Interviewer: What chemical problem does this site on the Pseudomonas flagellar protein FliT pose?

Designer: Its helices present a long hydrophobic surface bordered by charged side chains. A minibinder has to cover the greasy part while accommodating those charges. The structures and binding effects described here are all computed predictions, not measurements.

Interviewer: The target sequence is: MSALHQIAHTCHALNEALEARDWVTIGQLDLGCRALVDEALVADQEDATALKANLEALMAVYRQLIDVASDERQSLVAEMSNINQAKQATKVYHLFS

The starting binder, 87 residues long, is: MRVDELIRALLILYRGFIEILDKFLRHLRRTENDPSISEEQREVIREQIEDLEELQEFEEEVAGGGDDAFERYLRKMKRYLEELLRQ

Predicted structure:
Amino acid sequence: MSALHQIAHTCHALNEALEARDWVTIGQLDLGCRALVDEALVADQEDATALKANLEALMAVYRQLIDVASDERQSLVAEMSNINQAKQATKVYHLFS
Amino acid sequence: MRVDELIRALLILYRGFIEILDKFLRHLRRTENDPSISEEQREVIREQIEDLEELQEFEEEVAGGGDDAFERYLRKMKRYLEELLRQ
Repeated sequence: MSALHQIAHTCHALNEALEARDWVTIGQLDLGCRALVDEALVADQEDATALKANLEALMAVYRQLIDVASDERQSLVAEMSNINQAKQATKVYHLFS
Repeated sequence: MRVDELIRALLILYRGFIEILDKFLRHLRRTENDPSISEEQREVIREQIEDLEELQEFEEEVAGGGDDAFERYLRKMKRYLEELLRQ
């Protein structure tokens, strides 16, 4: 399977892992994905248009992964702040004073 | 923990994105200098390079631009949240 086809397959796998919110699998896919990009760029594909399109799609998937992870992180921070406020701010203030 | 997984994923994804973006930009710059492409194609590539260079600058500022400020921020946030959960 060419590096071009492997990049397209990786985009699909990343999207599936994102739908499942499987951040561990996303990290594992990233390890192989960067090497695939190196190989694709060195191999100089006969279909330069398809290579460019696949790299653009990969970067778009990465942007979406970052955005979803960042949104989920922000939601967790807000939820934990609400829980802590229910335990009384005076206690938290003393711990950090 | 779920918070730890998210912070690790963000660190990995930002580094991966910046690396891929840098490699794609190098490829586009080589293509821009290829005498065999048309001037119309060259202008499209030049515009894409400009857009991606702006994106690269923004993403490197978010990730600390050559230092680990973003990584330190995420590690501090992780410790803070873990202490809140422990209480």

What happens with M1S, F24Y, M77N and R79E together?

Designer: Computed binding goes up, and this design becomes the template. Phe24, in the binder's first helix, lies against the target's Lys52, Leu55, Glu56 and Met59, whereas Tyr24 keeps only Leu55. Ser1 at the binder's tip and Asn77 and Glu79 in its second helix make no lasting contact. These contacts don't explain the gain, and no single mutation can take the credit.

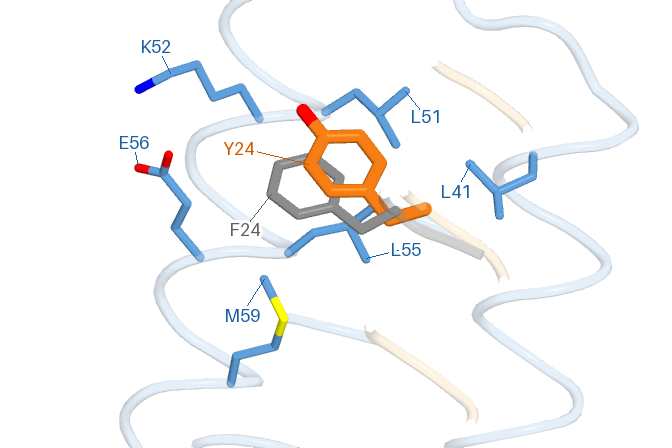
F24Y near the target's Lys52, Leu55, Glu56 and Met59, with the old side chain gray, the new one orange and target residues blue. Dashes in these pictures mark polar contacts in a single prediction; only those that persist from model to model count as bonds in the text.

Interviewer: What about A9L, L10Y, F17Y and Y24H?

Designer: The predicted effect is strongly negative, so the template stays. All four are in the first helix. Leu9 still meets the target's Trp23, Tyr17 adds Arg63, and His24 recovers the contacts Phe24 had. But Tyr10 loses the target's Ala69, and the binder's Leu6 loses both Trp23 and Ala69. The added bulk may unseat this end of the helix.

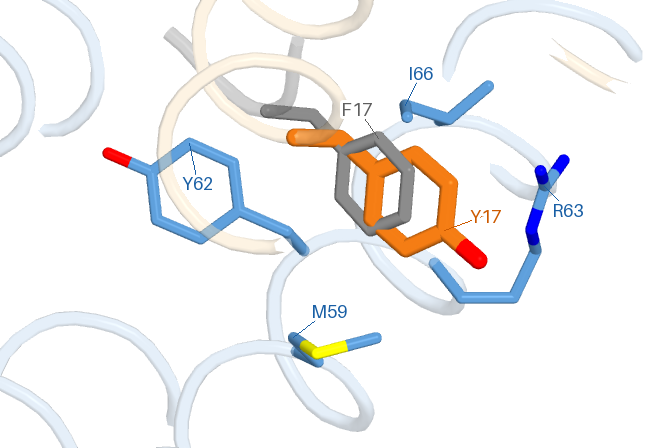
F17Y beside the target's Met59, Tyr62, Arg63 and Ile66.

Interviewer: And A9I alone?

Designer: Computed binding is essentially unchanged, and Ala9 stays. Either side chain rests on the target's Trp23, while with isoleucine the binder's Ile12 loses Gly27. There seems to be room for a larger group, but no reward.

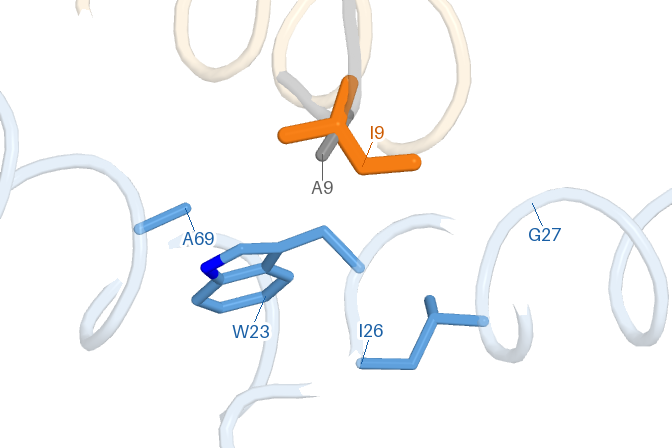
A9I with the target's Trp23, Ile26, Gly27 and Ala69.

Interviewer: What does R2E do?

Designer: It brings computed binding down and is dropped. Arg2, at the start of the first helix, forms a salt bridge with the target's Glu72, while Glu2 finds no stable partner. Reversing the charge probably costs more than the binder gains from new contacts at Glu5 and Ile7.

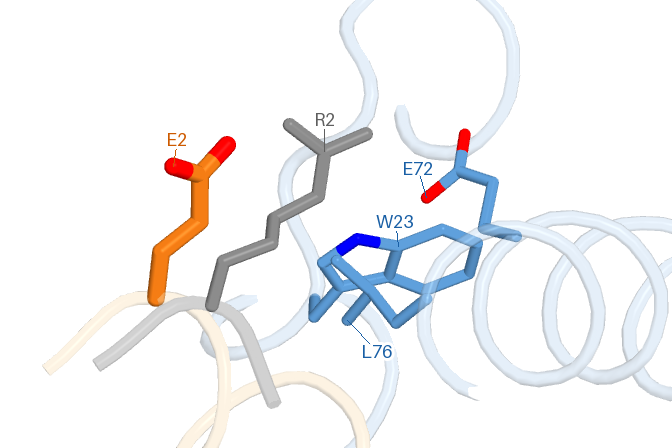
R2E near the target's Trp23, Glu72 and Leu76.

Interviewer: How does L85M fare?

Designer: The predicted effect is neutral, so Leu85 remains. At the end of the binder's second helix, both residues lie against the target's Met80, and one flexible hydrophobic chain apparently serves as well as the other.

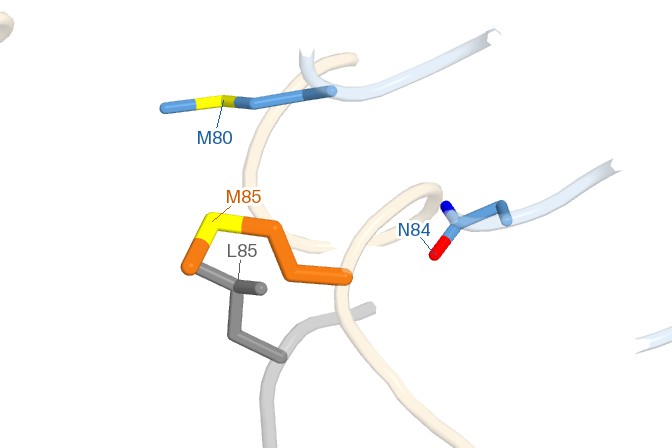
L85M by the target's Met80 and Asn84, with the old binder overlaid on the new pose.

Interviewer: And F17W with L52I?

Designer: Computed binding goes down, and neither is kept. Trp17 retains phenylalanine's contacts with the target's Met59, Tyr62 and Ile66, reaches Arg63, and hydrogen-bonds to the Met59 backbone. In the second helix, Ile52 loses the faint touch Leu52 has on Met59. The larger ring may fit poorly despite its extra contacts, but the two mutations aren't separated.

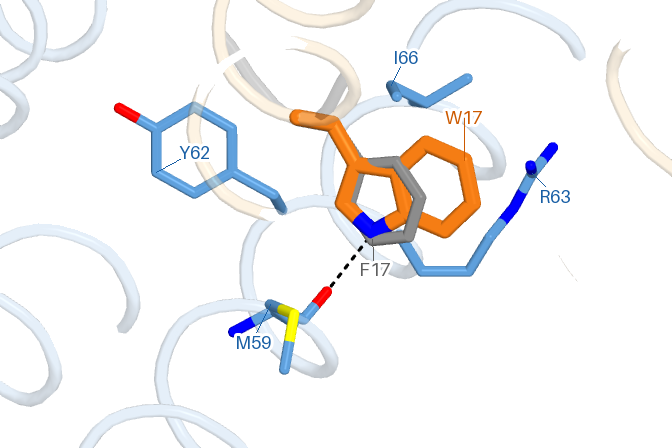
F17W among the target's Met59, Tyr62, Arg63 and Ile66.

Interviewer: What comes of L6Q and E19N?

Designer: A large fall in computed binding, which leaves the template as it is. Leu6 nestles against the target's Trp23, Ala69 and Glu72, while polar Gln6 only grazes that area. Further along the first helix, Asn19 still touches the target's Arg34 but lacks glutamate's salt bridge. Losing either the hydrophobic packing or the charge pair could contribute.

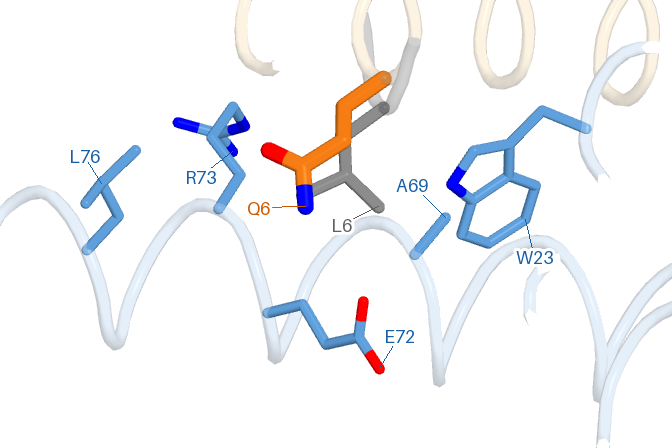
L6Q near the target's Trp23, Ala69, Glu72, Arg73 and Leu76.

Interviewer: What about G16L, E19S, L74M and L84M?

Designer: The predicted effect is severely negative, with no reliable placement of the binder, and the design is discarded. In the template, the first helix's Gly16 skims the target's Asp30, Arg34 and Tyr62, so leucine may not fit there. Serine also cannot replace Glu19's salt bridge, while the second helix's Leu74 and Leu84 have only glancing contacts to lose. Without a trustworthy structure, the cause remains a guess.

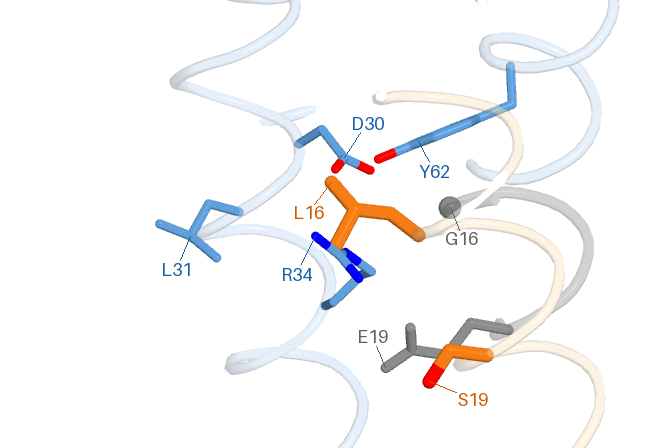
G16L and E19S near the target's Asp30, Leu31, Arg34 and Tyr62, with the variant superimposed on the earlier design's pose.

Interviewer: And E19K with N77M?

Designer: Down goes computed binding, and the template holds. Lys19 puts a positive charge beside the target's Arg34, where Glu19 offers a negative one. The binder's Met77 merely brushes Arg73, so repulsion at position 19 is the likelier explanation.

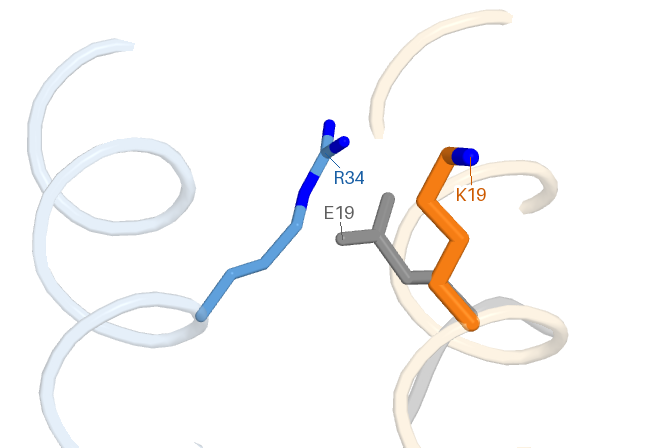
E19K beside the target's Arg34.

Interviewer: What does Y14W do?

Designer: Its predicted effect is negative, so it isn't adopted. Tyr14, in the first helix, leans on the target's Ile66, and tryptophan hardly reaches it. The wider ring perhaps cannot settle into the same place.

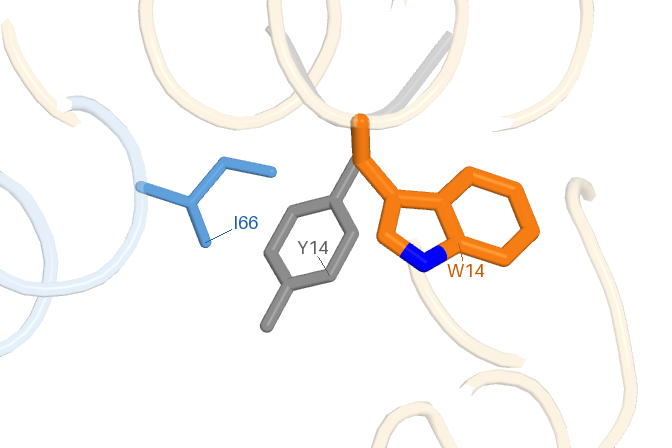
Y14W next to the target's Ile66.

Interviewer: How about L6I?

Designer: Computed binding holds about level, and Leu6 stays. Isoleucine trades the target's Trp23 and Ala69 for Arg73 and Leu76, keeping Glu72. Set beside the glutamine design, this suggests that hydrophobic character matters more here than exact shape.

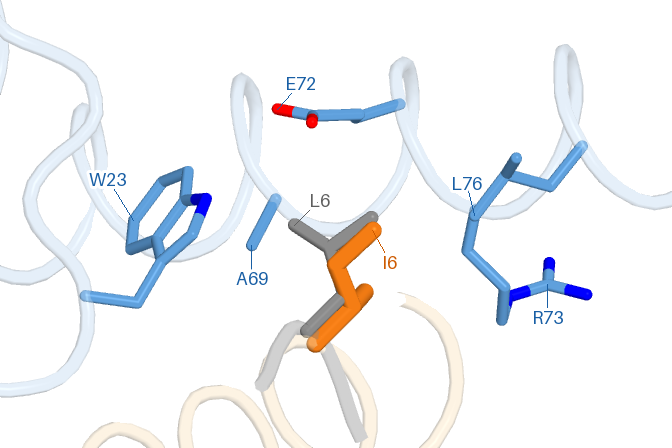
L6I among the target's Trp23, Ala69, Glu72, Arg73 and Leu76.

Interviewer: And Y14K?

Designer: The predicted effect is positive, giving a new template. Lys14 keeps the contact with the target's Ile66, presumably through its hydrocarbon stem, so a ring seems unnecessary. Yet its charge sits near the target's Arg73. Elsewhere, the binder's Glu5 gains Val24, Leu10 loses Ser70, and Arg2 loses its salt bridge. The contacts offer no clear reason for the improvement.

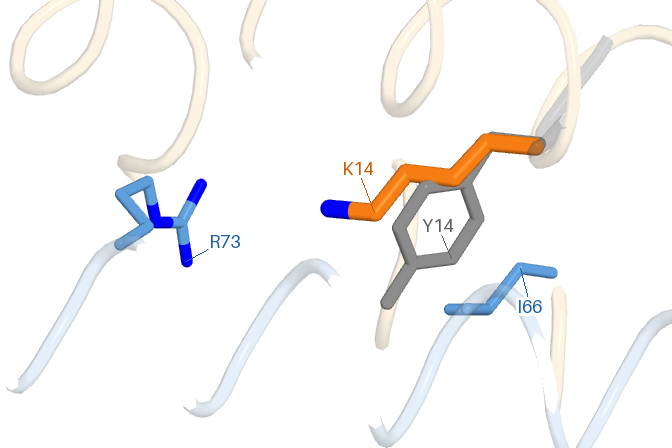
Y14K with the target's Ile66 and Arg73.

Interviewer: What happens with L10N and L13V?

Designer: Computed binding drops sharply, and both leucines stay. They sit on the first helix's hydrophobic face. Leu10 covers the target's Ile66, Ala69 and Arg73, whereas Asn10 only skims the last two. The shorter Val13 keeps Leu65 and Ile66 but loses Ile26 and Tyr62, and the binder's Leu6 also comes away from Trp23 and Ala69. Together the mutations appear to hollow out the interface core.

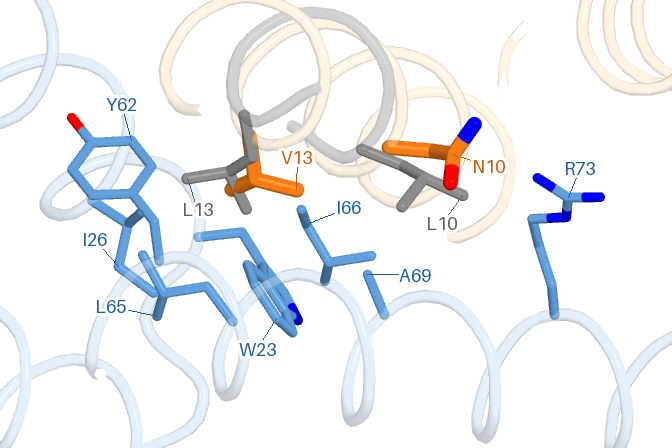
L10N and L13V facing the target's Trp23, Ile26, Tyr62, Leu65, Ile66, Ala69 and Arg73.

Interviewer: And E19Q with L74Q?

Designer: The predicted effect is roughly nil, and the template is unchanged. Gln19 replaces the salt bridge to the target's Arg34 with a hydrogen bond. The binder's Gln74 lies on Arg73 as leucine does and adds a hydrogen bond. A neutral partner may satisfy Arg34, or a gain at one position may mask a loss at the other.

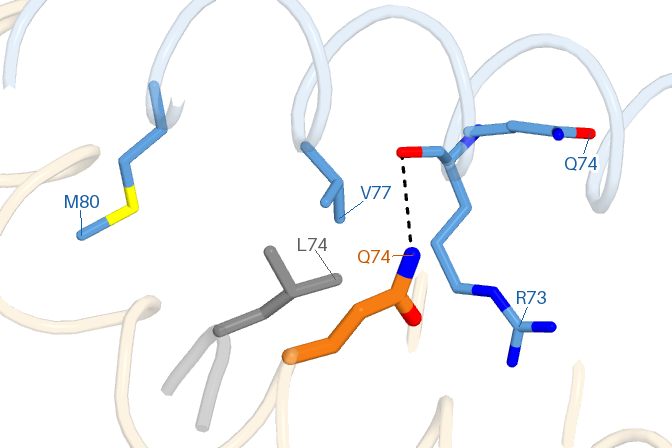
The binder's L74Q near the target's Arg73, Gln74, Val77 and Met80.

Interviewer: What about E71L?

Designer: Computed binding hardly moves, so Glu71 remains. It reaches from the second helix to form a salt bridge with the target's Arg73, while leucine makes no persistent contact. That charge pair seems to be worth little, as is common for those exposed to water.

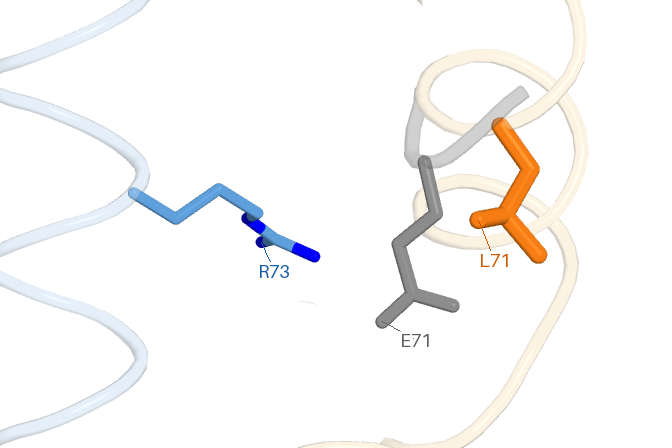
E71L near the target's Arg73.

Interviewer: And I12Q with F17L?

Designer: Computed binding goes up, and both enter the template. Ile12, in the first helix, only rests against the target's Gly27 and Asp30. Gln12 hydrogen-bonds to Asp30 and the Gly27 backbone, and there is a backbone hydrogen bond with Arg34 too. An amide plausibly suits this polar rim better than a hydrocarbon. Leu17 keeps phenylalanine's contacts with Met59, Tyr62 and Ile66 using less bulk. Either mutation could be responsible.

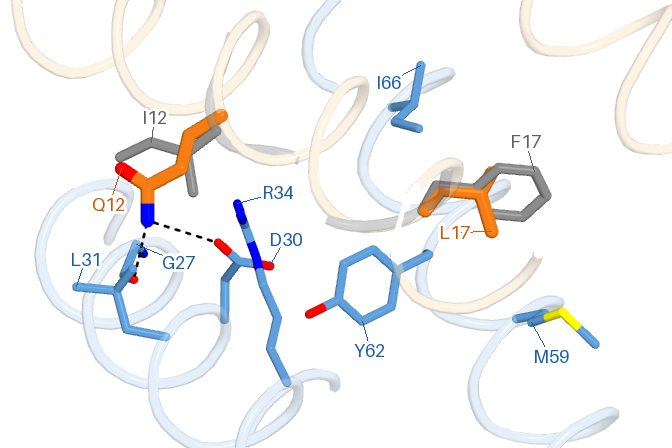
I12Q and F17L with the target's Gly27, Asp30, Leu31, Arg34, Met59, Tyr62 and Ile66.

Interviewer: Which design is best overall?

Designer: That one, carrying M1S, I12Q, Y14K, F17L, F24Y, M77N and R79E. Its computed binding is far above the starting design's, and its interface is predicted with confidence.

Its sequence is: SRVDELIRALLQLKRGLIEILDKYLRHLRRTENDPSISEEQREVIREQIEDLEELQEFEEEVAGGGDDAFERYLRKNKEYLEELLRQ

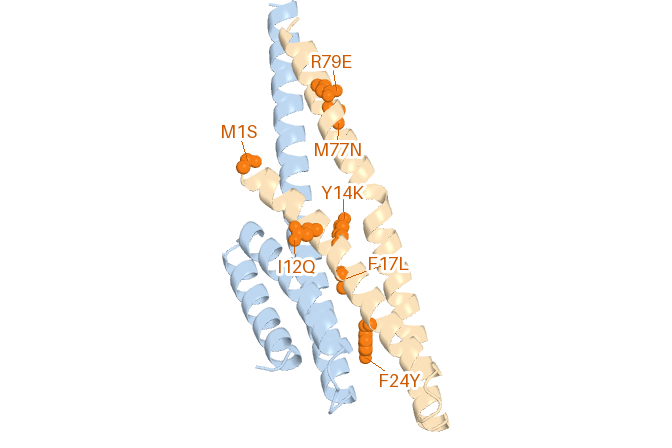
The final complex, with the target pale blue, the binder pale orange and side chains that differ from the start as orange spheres.

Interviewer: So what does this target want from a binder?

Designer: The predictions favor a hydrophobic stripe along the binder's first helix. Leu6, Leu10, Leu13 and Leu17 cover the target from Trp23 and Ala69 through Ile66 and Tyr62 to Met59. Ile20, Leu21 and Tyr24 extend the stripe toward the target's Leu58 and Leu55, though the first two are never varied.

Along the rim, they favor polar partners on the binder: Gln12 for the target's Asp30, Glu19 or perhaps glutamine for Arg34, and Lys23, also never varied, for Asp38. Arginine beats glutamate at binder position 2, and lysine beats both rings at 14. The second helix looks more forgiving at 71 and 85.

The changes to avoid, mostly inferred from combined mutations, are polar residues at binder positions 6 and 10, a shorter side chain at 13, bulk at 16, larger rings at 10, 14 and 17, and a positive charge at 19.